The target is the bacteriophage HK97-gp10 tail component from Streptacidiphilus.

Target sequence: MAFAYTFDLTRTEIEELLASASNFSGLFGGLKKKILASASARIAERNEGKVTVELSETGIRLTDDRGVRDMVWAKVHYVVERPGLWTTQDVEHGAAILPASAVPEEDRAALAEQLRAWVGGKYTVRDGGVGR

Starting nanobody, numbered sequentially along the chain: QVQLVESGGGLVQPRGSLRLSCAASGFTDSIDFMSWYRQAPGKEREMVSTINIRDGRTNYSDSVKGRFTISRDNAKNTVYLHMNSLKPEDTAVYYCNAYTLFGDPWGQGTQVTVSS

Predicted starting complex, target first:
């Protein structure tokens, strides 16, 4: 069973996704801005622009004009379903994202179920996940 | 950001027990998982145990399963690694790691030495 999606995000759009996916209550505004800027820069380095994401029983394959990242589930640290996106990372490839907007609504429940089955205890849902 | 401070390392006899602590501070609401890794001389850093901060689910490497237990105290933003039945092969620097959307900070490490 496999899924394939494409997204095309700017660094600013990535920052907006990260801001929406997180609870910053209790932080000073200047610190929030610095955290978001640093994270969006780090994530955009490998996820900005047009990215094709393929998900299968073996892992996630991300293809863009910089090349291919094959992230094997056995080496992935975690998969976190957040408001507006899924996130994952491993040591070799850093962070990868899949915005919920790239996933047709009818696919989202099946995708989440399949990711949970492939990833097991490394899969978690934060703040209601993408279905909110 | 998040800062992590490990404690509890030391010298212990084979088959002995030890408890490590990792206290998190800063933007701790951002933490999704906390983990213990270890690095022995001449070897790569390897995962030992992890805990999902939100629901308490745990995972262990095969080399420690049944001997080590990870636990959390969310009120103190602290995770523990209770190590039982220690072996000389467990000798390593133990590192705490947090997985957050905004970065994956590491502690400075705490030495565990199991005398042979």

Every structure and binding effect described here is a computational prediction, not a measurement.

## Step 1: Position 101

What happens when the binder's CDR3 loop takes the mutation L to Y at position 101?

Prediction: The modelled interface deteriorates sharply. L101 rests against target L18, R82 and T87, and its backbone hydrogen-bonds to target R42. The tyrosine variant cannot be placed reliably, so its contacts offer no explanation. The starting design remains the running best.

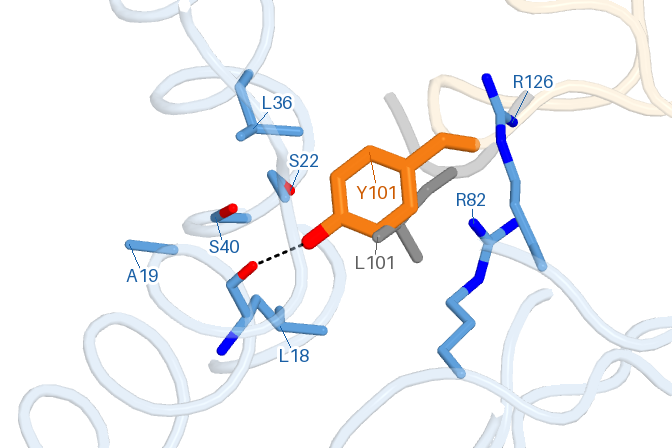
L to Y at position 101, with the old side chain gray, the new one orange, and target residues including L18, S22 and R82 blue. The close-ups each come from a single predicted structure, whose polar contacts are dashed; only those that persist from model to model count as bonds in the text.

## Step 2: Positions 33 and 104

How about F to Y at position 33 in CDR1, with D to V at position 104 in CDR3?

Prediction: The modelled interface holds about level. Y33 keeps the packing against target Y78 and T124 and adds a hydrogen bond to T124, while V104 gives up the aspartate's hydrogen bond to target Q89. Gain and loss may cancel. Neither mutation is kept.

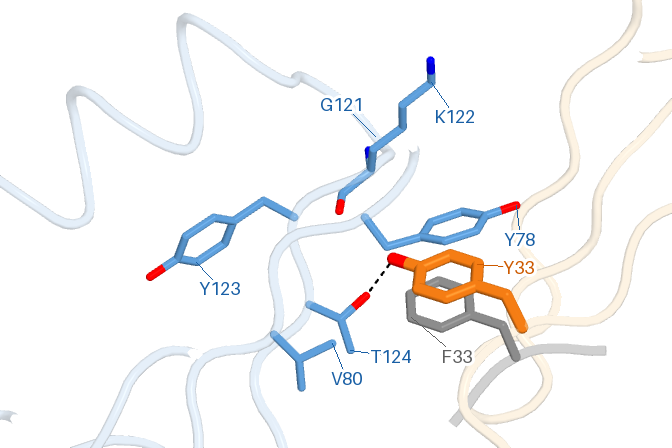
F to Y at position 33, beside target Y78, K122 and T124.

## Step 3: Positions 29 and 54

What follows from D to E at position 29 in CDR1 and R to I at position 54 in CDR2?

Prediction: The modelled interface improves greatly. Binder R54 holds a positive charge near target R126, whereas I54 packs against that arginine. E29 retains a backbone hydrogen bond to R126 but loses the salt bridge, and the backbone of binder I31 now bonds to R126 too. Relief of charge repulsion is a plausible cause, though neither mutation is tested alone. Both enter the running best.

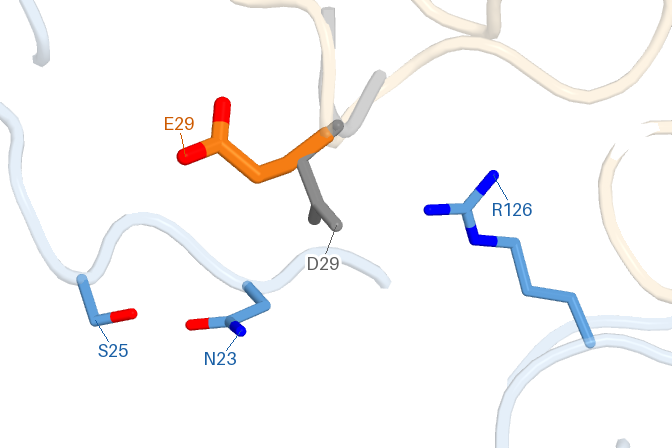
D to E at position 29, with target N23, S25 and R126.

## Step 4: Position 50

What does T to F at position 50, in CDR2, do?

Prediction: It is predicted to stabilize the complex. Threonine touches and hydrogen-bonds to target Y78. Phenylalanine forfeits that bond but lies against target Y78, G121 and K122, and binder F33 now reaches K122 as well. The broader packing probably outweighs the lost bond. F50 is carried forward.

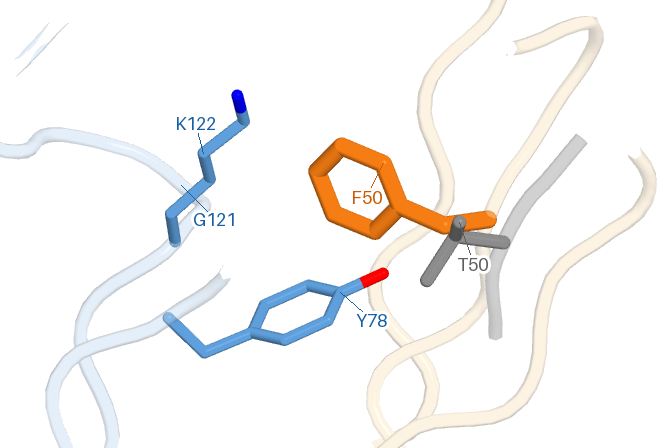
T to F at position 50, with target Y78, G121 and K122.

## Step 5: Position 101

On this background, how does L to Y at position 101 fare?

Prediction: The modelled interface deteriorates severely. Y101 hydrogen-bonds to the backbone of target L18 and contacts L18, S22, F24 and R82. Leucine's contacts with target T87 and R42 vanish, as does the bond from binder R57 to the target's Y123 backbone. In this arrangement the ring seems to cost more than it adds, and leucine stays.

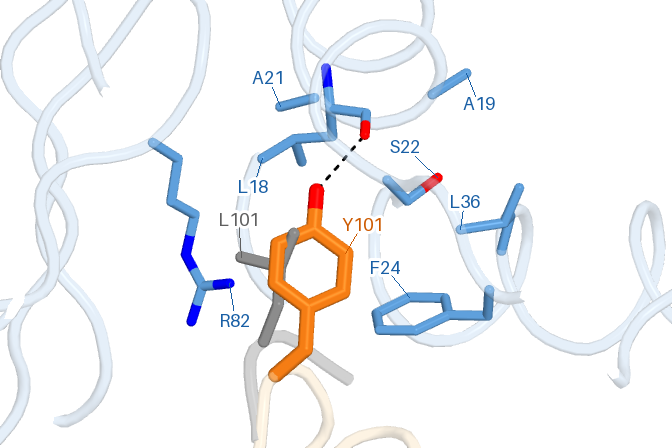
L to Y at position 101, among target L18, S22, F24 and R82.

## Step 6: Positions 28 and 101

What if L to Y at position 101 comes with T to I at position 28 in CDR1?

Prediction: The pair is predicted to stabilize the complex. Y101 now sits differently, against the target's nonpolar F24, L36, A39 and I43, and hydrogen-bonds to S22 and S40, a setting suited to a ring with a polar tip. Binder F27 exchanges target L27 for F28 and K32.

Only position 28 separates this variant from the previous one, yet neither threonine nor isoleucine there touches the target steadily. Its influence is presumably indirect, and the contacts do not reveal how. Both mutations join the running best.

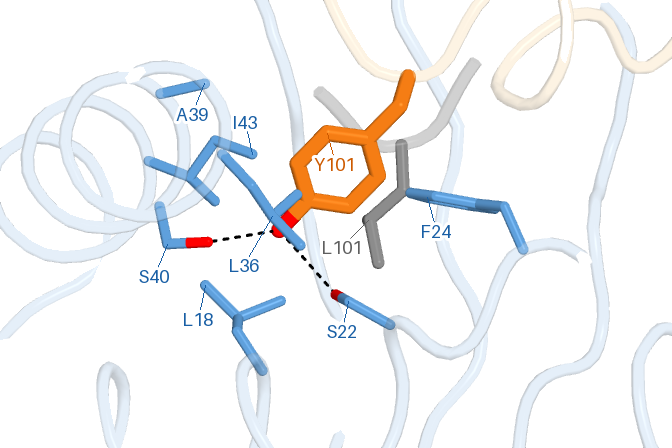
L to Y at position 101, among target S22, F24, L36, A39, S40 and I43.

## Step 7: Positions 33 and 54

What comes of F to H at position 33 together with I to A at position 54?

Prediction: The modelled interface deteriorates greatly, and both are dropped. F33 packs against target Y78, K122 and T124, and I54 against T124 and R126. A more polar ring and a shorter side chain may weaken that packing, but no dependable arrangement emerges to confirm it.

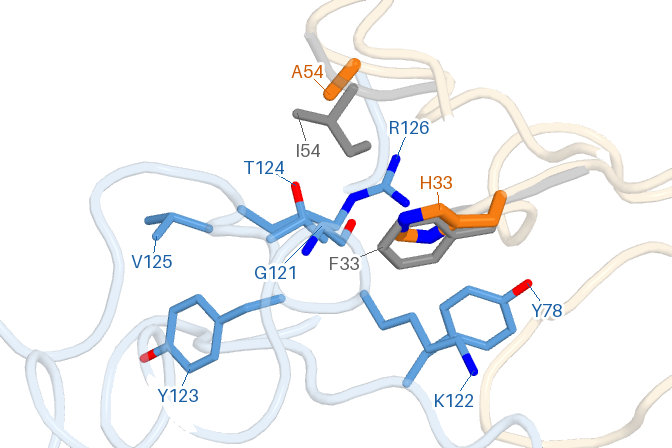
F to H at position 33 and I to A at position 54, overlaid on the earlier pose with target Y78, K122, T124 and R126.

## Step 8: Position 33

And F to I at position 33, by itself?

Prediction: This is predicted to destabilize the complex strongly. Isoleucine keeps target Y78 but loses K122 and T124, and new hydrogen bonds from binder S35 and R57 do not compensate. Spanning this patch may take a broad ring, so hydrophobicity alone seems insufficient. F33 stays.

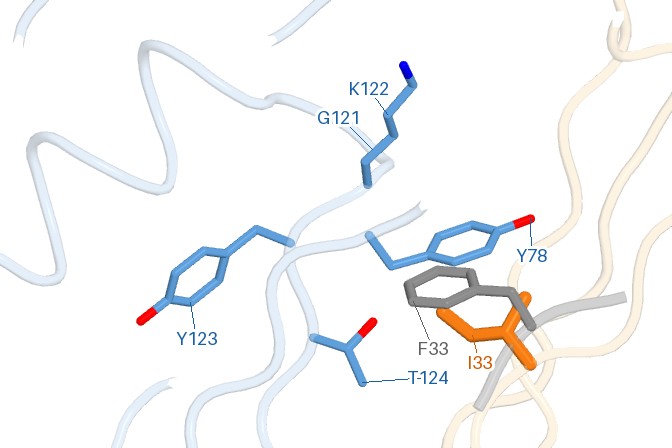
F to I at position 33, with target Y78, K122 and T124.

## Step 9: Positions 32 and 54

What should we expect from D to V at position 32 in CDR1 and I to D at position 54?

Prediction: The modelled interface deteriorates steeply, and the pair is discarded. Valine cannot form the salt bridges that D32 makes with target R82 and R126. Aspartate at 54 might attract R126, but it sacrifices isoleucine's nonpolar surface. The variant's placement is uncertain, and either mutation could be responsible.

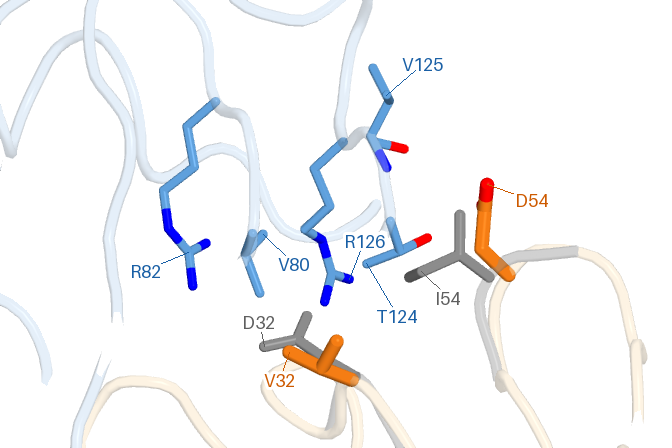
D to V at position 32 and I to D at position 54, overlaid on the earlier pose with target V80, R82, T124 and R126.

## Step 10: Position 29

How does the complex respond to E to I at position 29?

Prediction: The mutation is predicted to destabilize it greatly. In the running best, E29 lies against target F24 and F28, forms a salt bridge with K32, and bonds through its backbone to R126. Losing the charge may be the problem, although the isoleucine variant yields no trustworthy structure. E29 is retained.

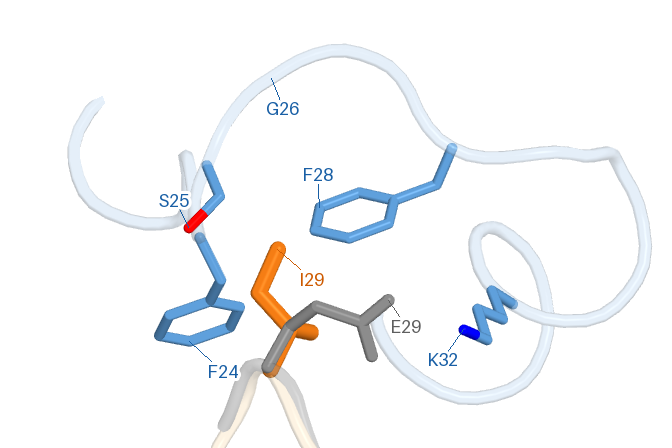
E to I at position 29, overlaid on the earlier pose with target F24, F28 and K32.

## Step 11: Positions 27 and 104

What about F to Y at position 27 in CDR1, plus D to M at position 104?

Prediction: The modelled interface deteriorates markedly. F27 contacts target F24, F28 and K32, whereas Y27 packs only against L27. M104 touches target Q89 without the aspartate's hydrogen bond. Since step 2 tolerates losing that bond, suspicion falls on the added hydroxyl at 27, though it is not tested alone. Neither mutation is kept.

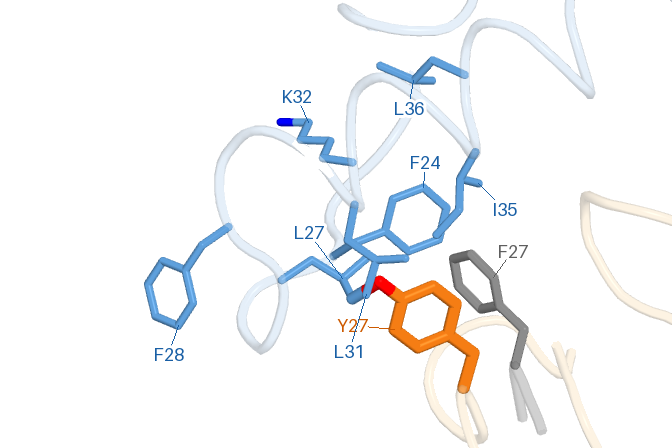
F to Y at position 27, with target F24, L27, F28 and K32.

## Step 12: Position 55

What is the effect of D to S at position 55, in CDR2?

Prediction: Serine is predicted to destabilize the complex severely and is not adopted. D55 only grazes target T124, and the variant has no reliable placement. The contacts do not explain a loss this large.

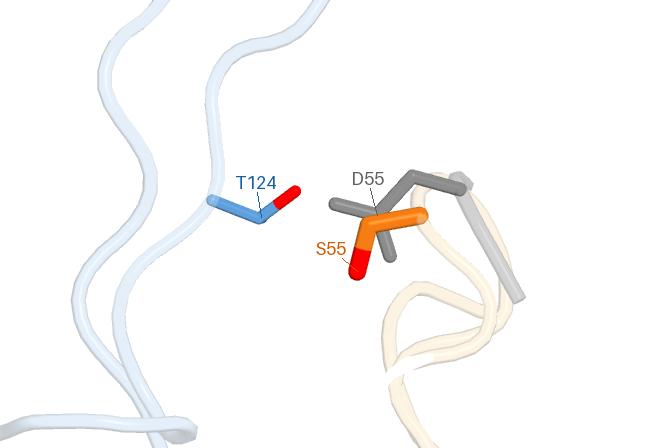
D to S at position 55, beside target T124.

## Step 13: Positions 101 and 102

What happens in CDR3 with Y to R at position 101 and F to I at position 102?

Prediction: The modelled interface deteriorates sharply, so both rings stay. Together Y101 and F102 cover the target's helical I35, L36, A39 and I43. Arginine would bring charge to this nonpolar surface and isoleucine would cover less of it, but without a credible structure for the variant this remains inference.

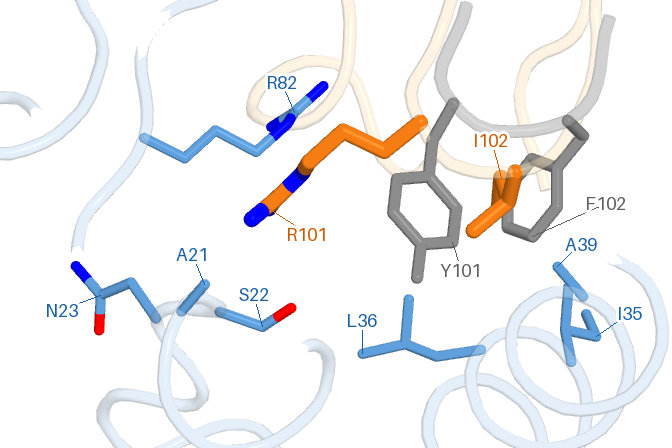
Y to R at position 101 and F to I at position 102, with target S22, I35, L36, A39 and R82.

## Step 14: Position 102

How does F to M at position 102 compare with the running best?

Prediction: It is predicted to destabilize the complex strongly. Methionine keeps target A39 and gains a backbone hydrogen bond to R42, but lets go of I35 and L36. Binder F27 also loses target F28 and K32. A flexible chain appears to be a poor substitute for a flat ring on this helix. F102 remains.

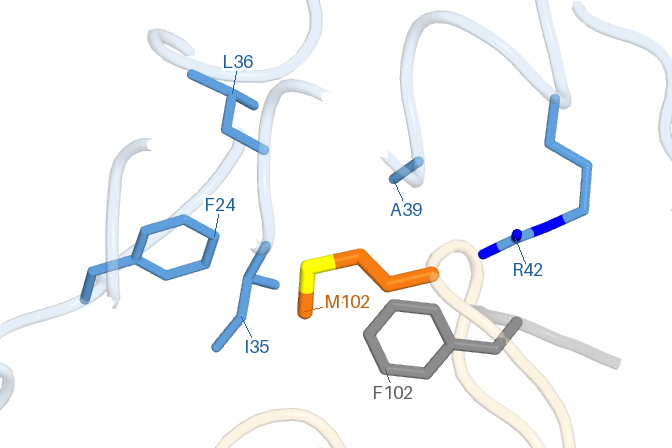
F to M at position 102, with target I35, L36, A39 and R42.

## Step 15: Position 101

Where does Y to D at position 101 lead?

Prediction: The modelled interface deteriorates greatly. Aspartate forms a salt bridge with target R82 and a hydrogen bond to T87, abandoning tyrosine's nonpolar contacts and its bonds to target S22 and S40. The new charge pair apparently cannot repay those losses, and Y101 stays.

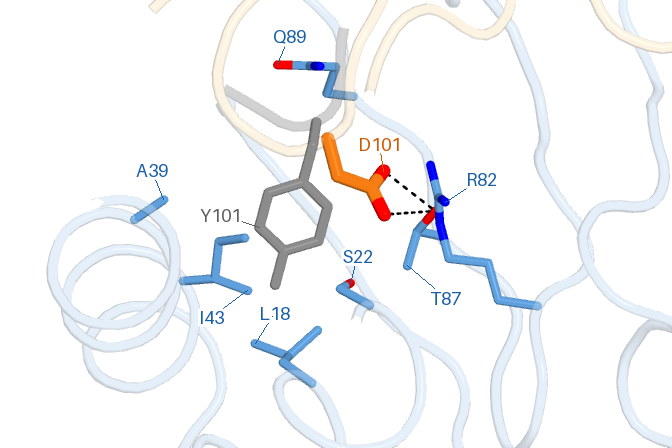
Y to D at position 101, with target S22, A39, R82 and T87.

## Step 16: Position 33

What does F to L at position 33 bring?

Prediction: Leucine is predicted to destabilize the complex severely. It holds target K122 but loses Y78 and T124, and binder D32 loses its salt bridge to target R82. Like isoleucine, it seems unable to span the patch. The running best keeps F33.

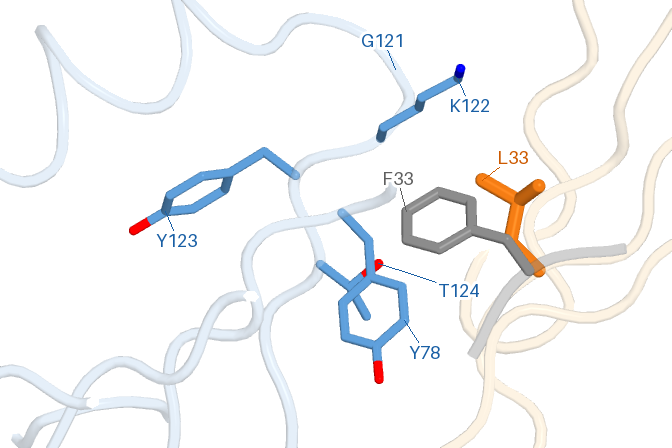
F to L at position 33, with target Y78, K122 and T124.

## Step 17: Positions 30 and 100

What results from S to N at position 30 in CDR1 and T to N at position 100 in CDR3?

Prediction: The modelled interface deteriorates steeply. S30 merely brushes the target, while N30 touches target N23 and hydrogen-bonds to its backbone. However, N100 loses threonine's backbone bond to target Q89, and binder F27 leaves target F28 and K32. Either mutation may shift the loops, and neither is kept.

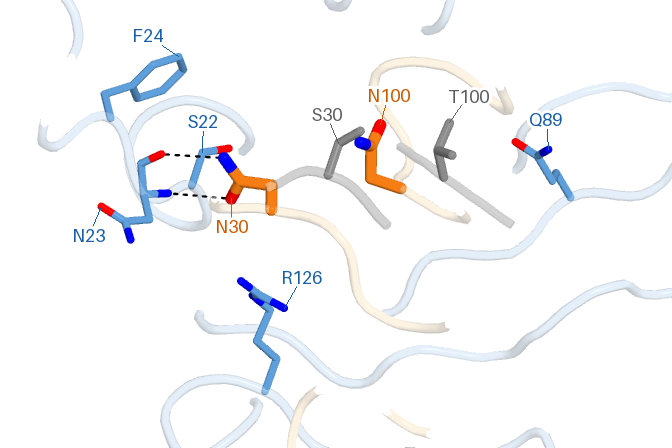
S to N at position 30 and T to N at position 100, with target N23, F24, Q89 and R126.

## What this target wants

The best design overall comes from step 6: QVQLVESGGGLVQPRGSLRLSCAASGFIESIDFMSWYRQAPGKEREMVSFINIIDGRTNYSDSVKGRFTISRDNAKNTVYLHMNSLKPEDTAVYYCNAYTYFGDPWGQGTQVTVSS

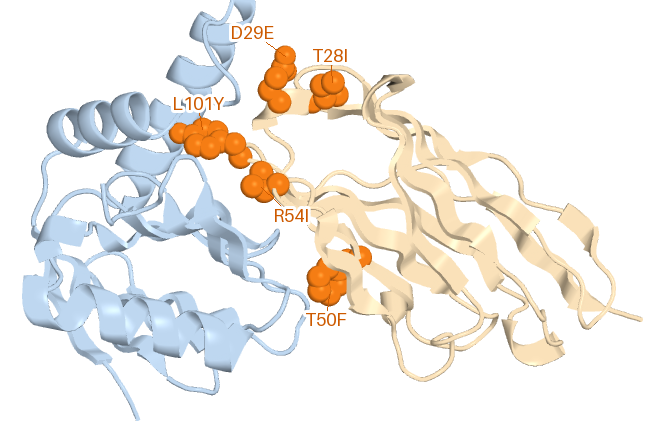
The whole final complex, with the target pale blue, the binder pale orange, and side chains that differ from the start as orange spheres.

With I28, E29, F50, I54 and Y101, the modelled interface improves greatly over the start.

The predictions favor aromatic binder residues on both sides of the site. F33 and F50 cover the region around target Y78 and K122, with tyrosine apparently tolerated at 33. F27 meets target F24, F28 and K32, while Y101 and F102 lie along the helix from I35 to I43. Tyrosine at 101 is favored only in the company of I28.

Near the target's positive K32, R82 and R126, the predictions favor acidic side chains at binder positions 29 and 32, and nonpolar isoleucine at 54. They also favor keeping D55, despite its slight contact.

They disfavor aliphatic residues at 33, methionine at 102 and aspartate at 101. Paired mutations also suggest avoiding positive charge at 54 and tyrosine at 27. Where a ring already packs broadly, the predictions favor keeping it over trading it for a new hydrogen bond or salt bridge.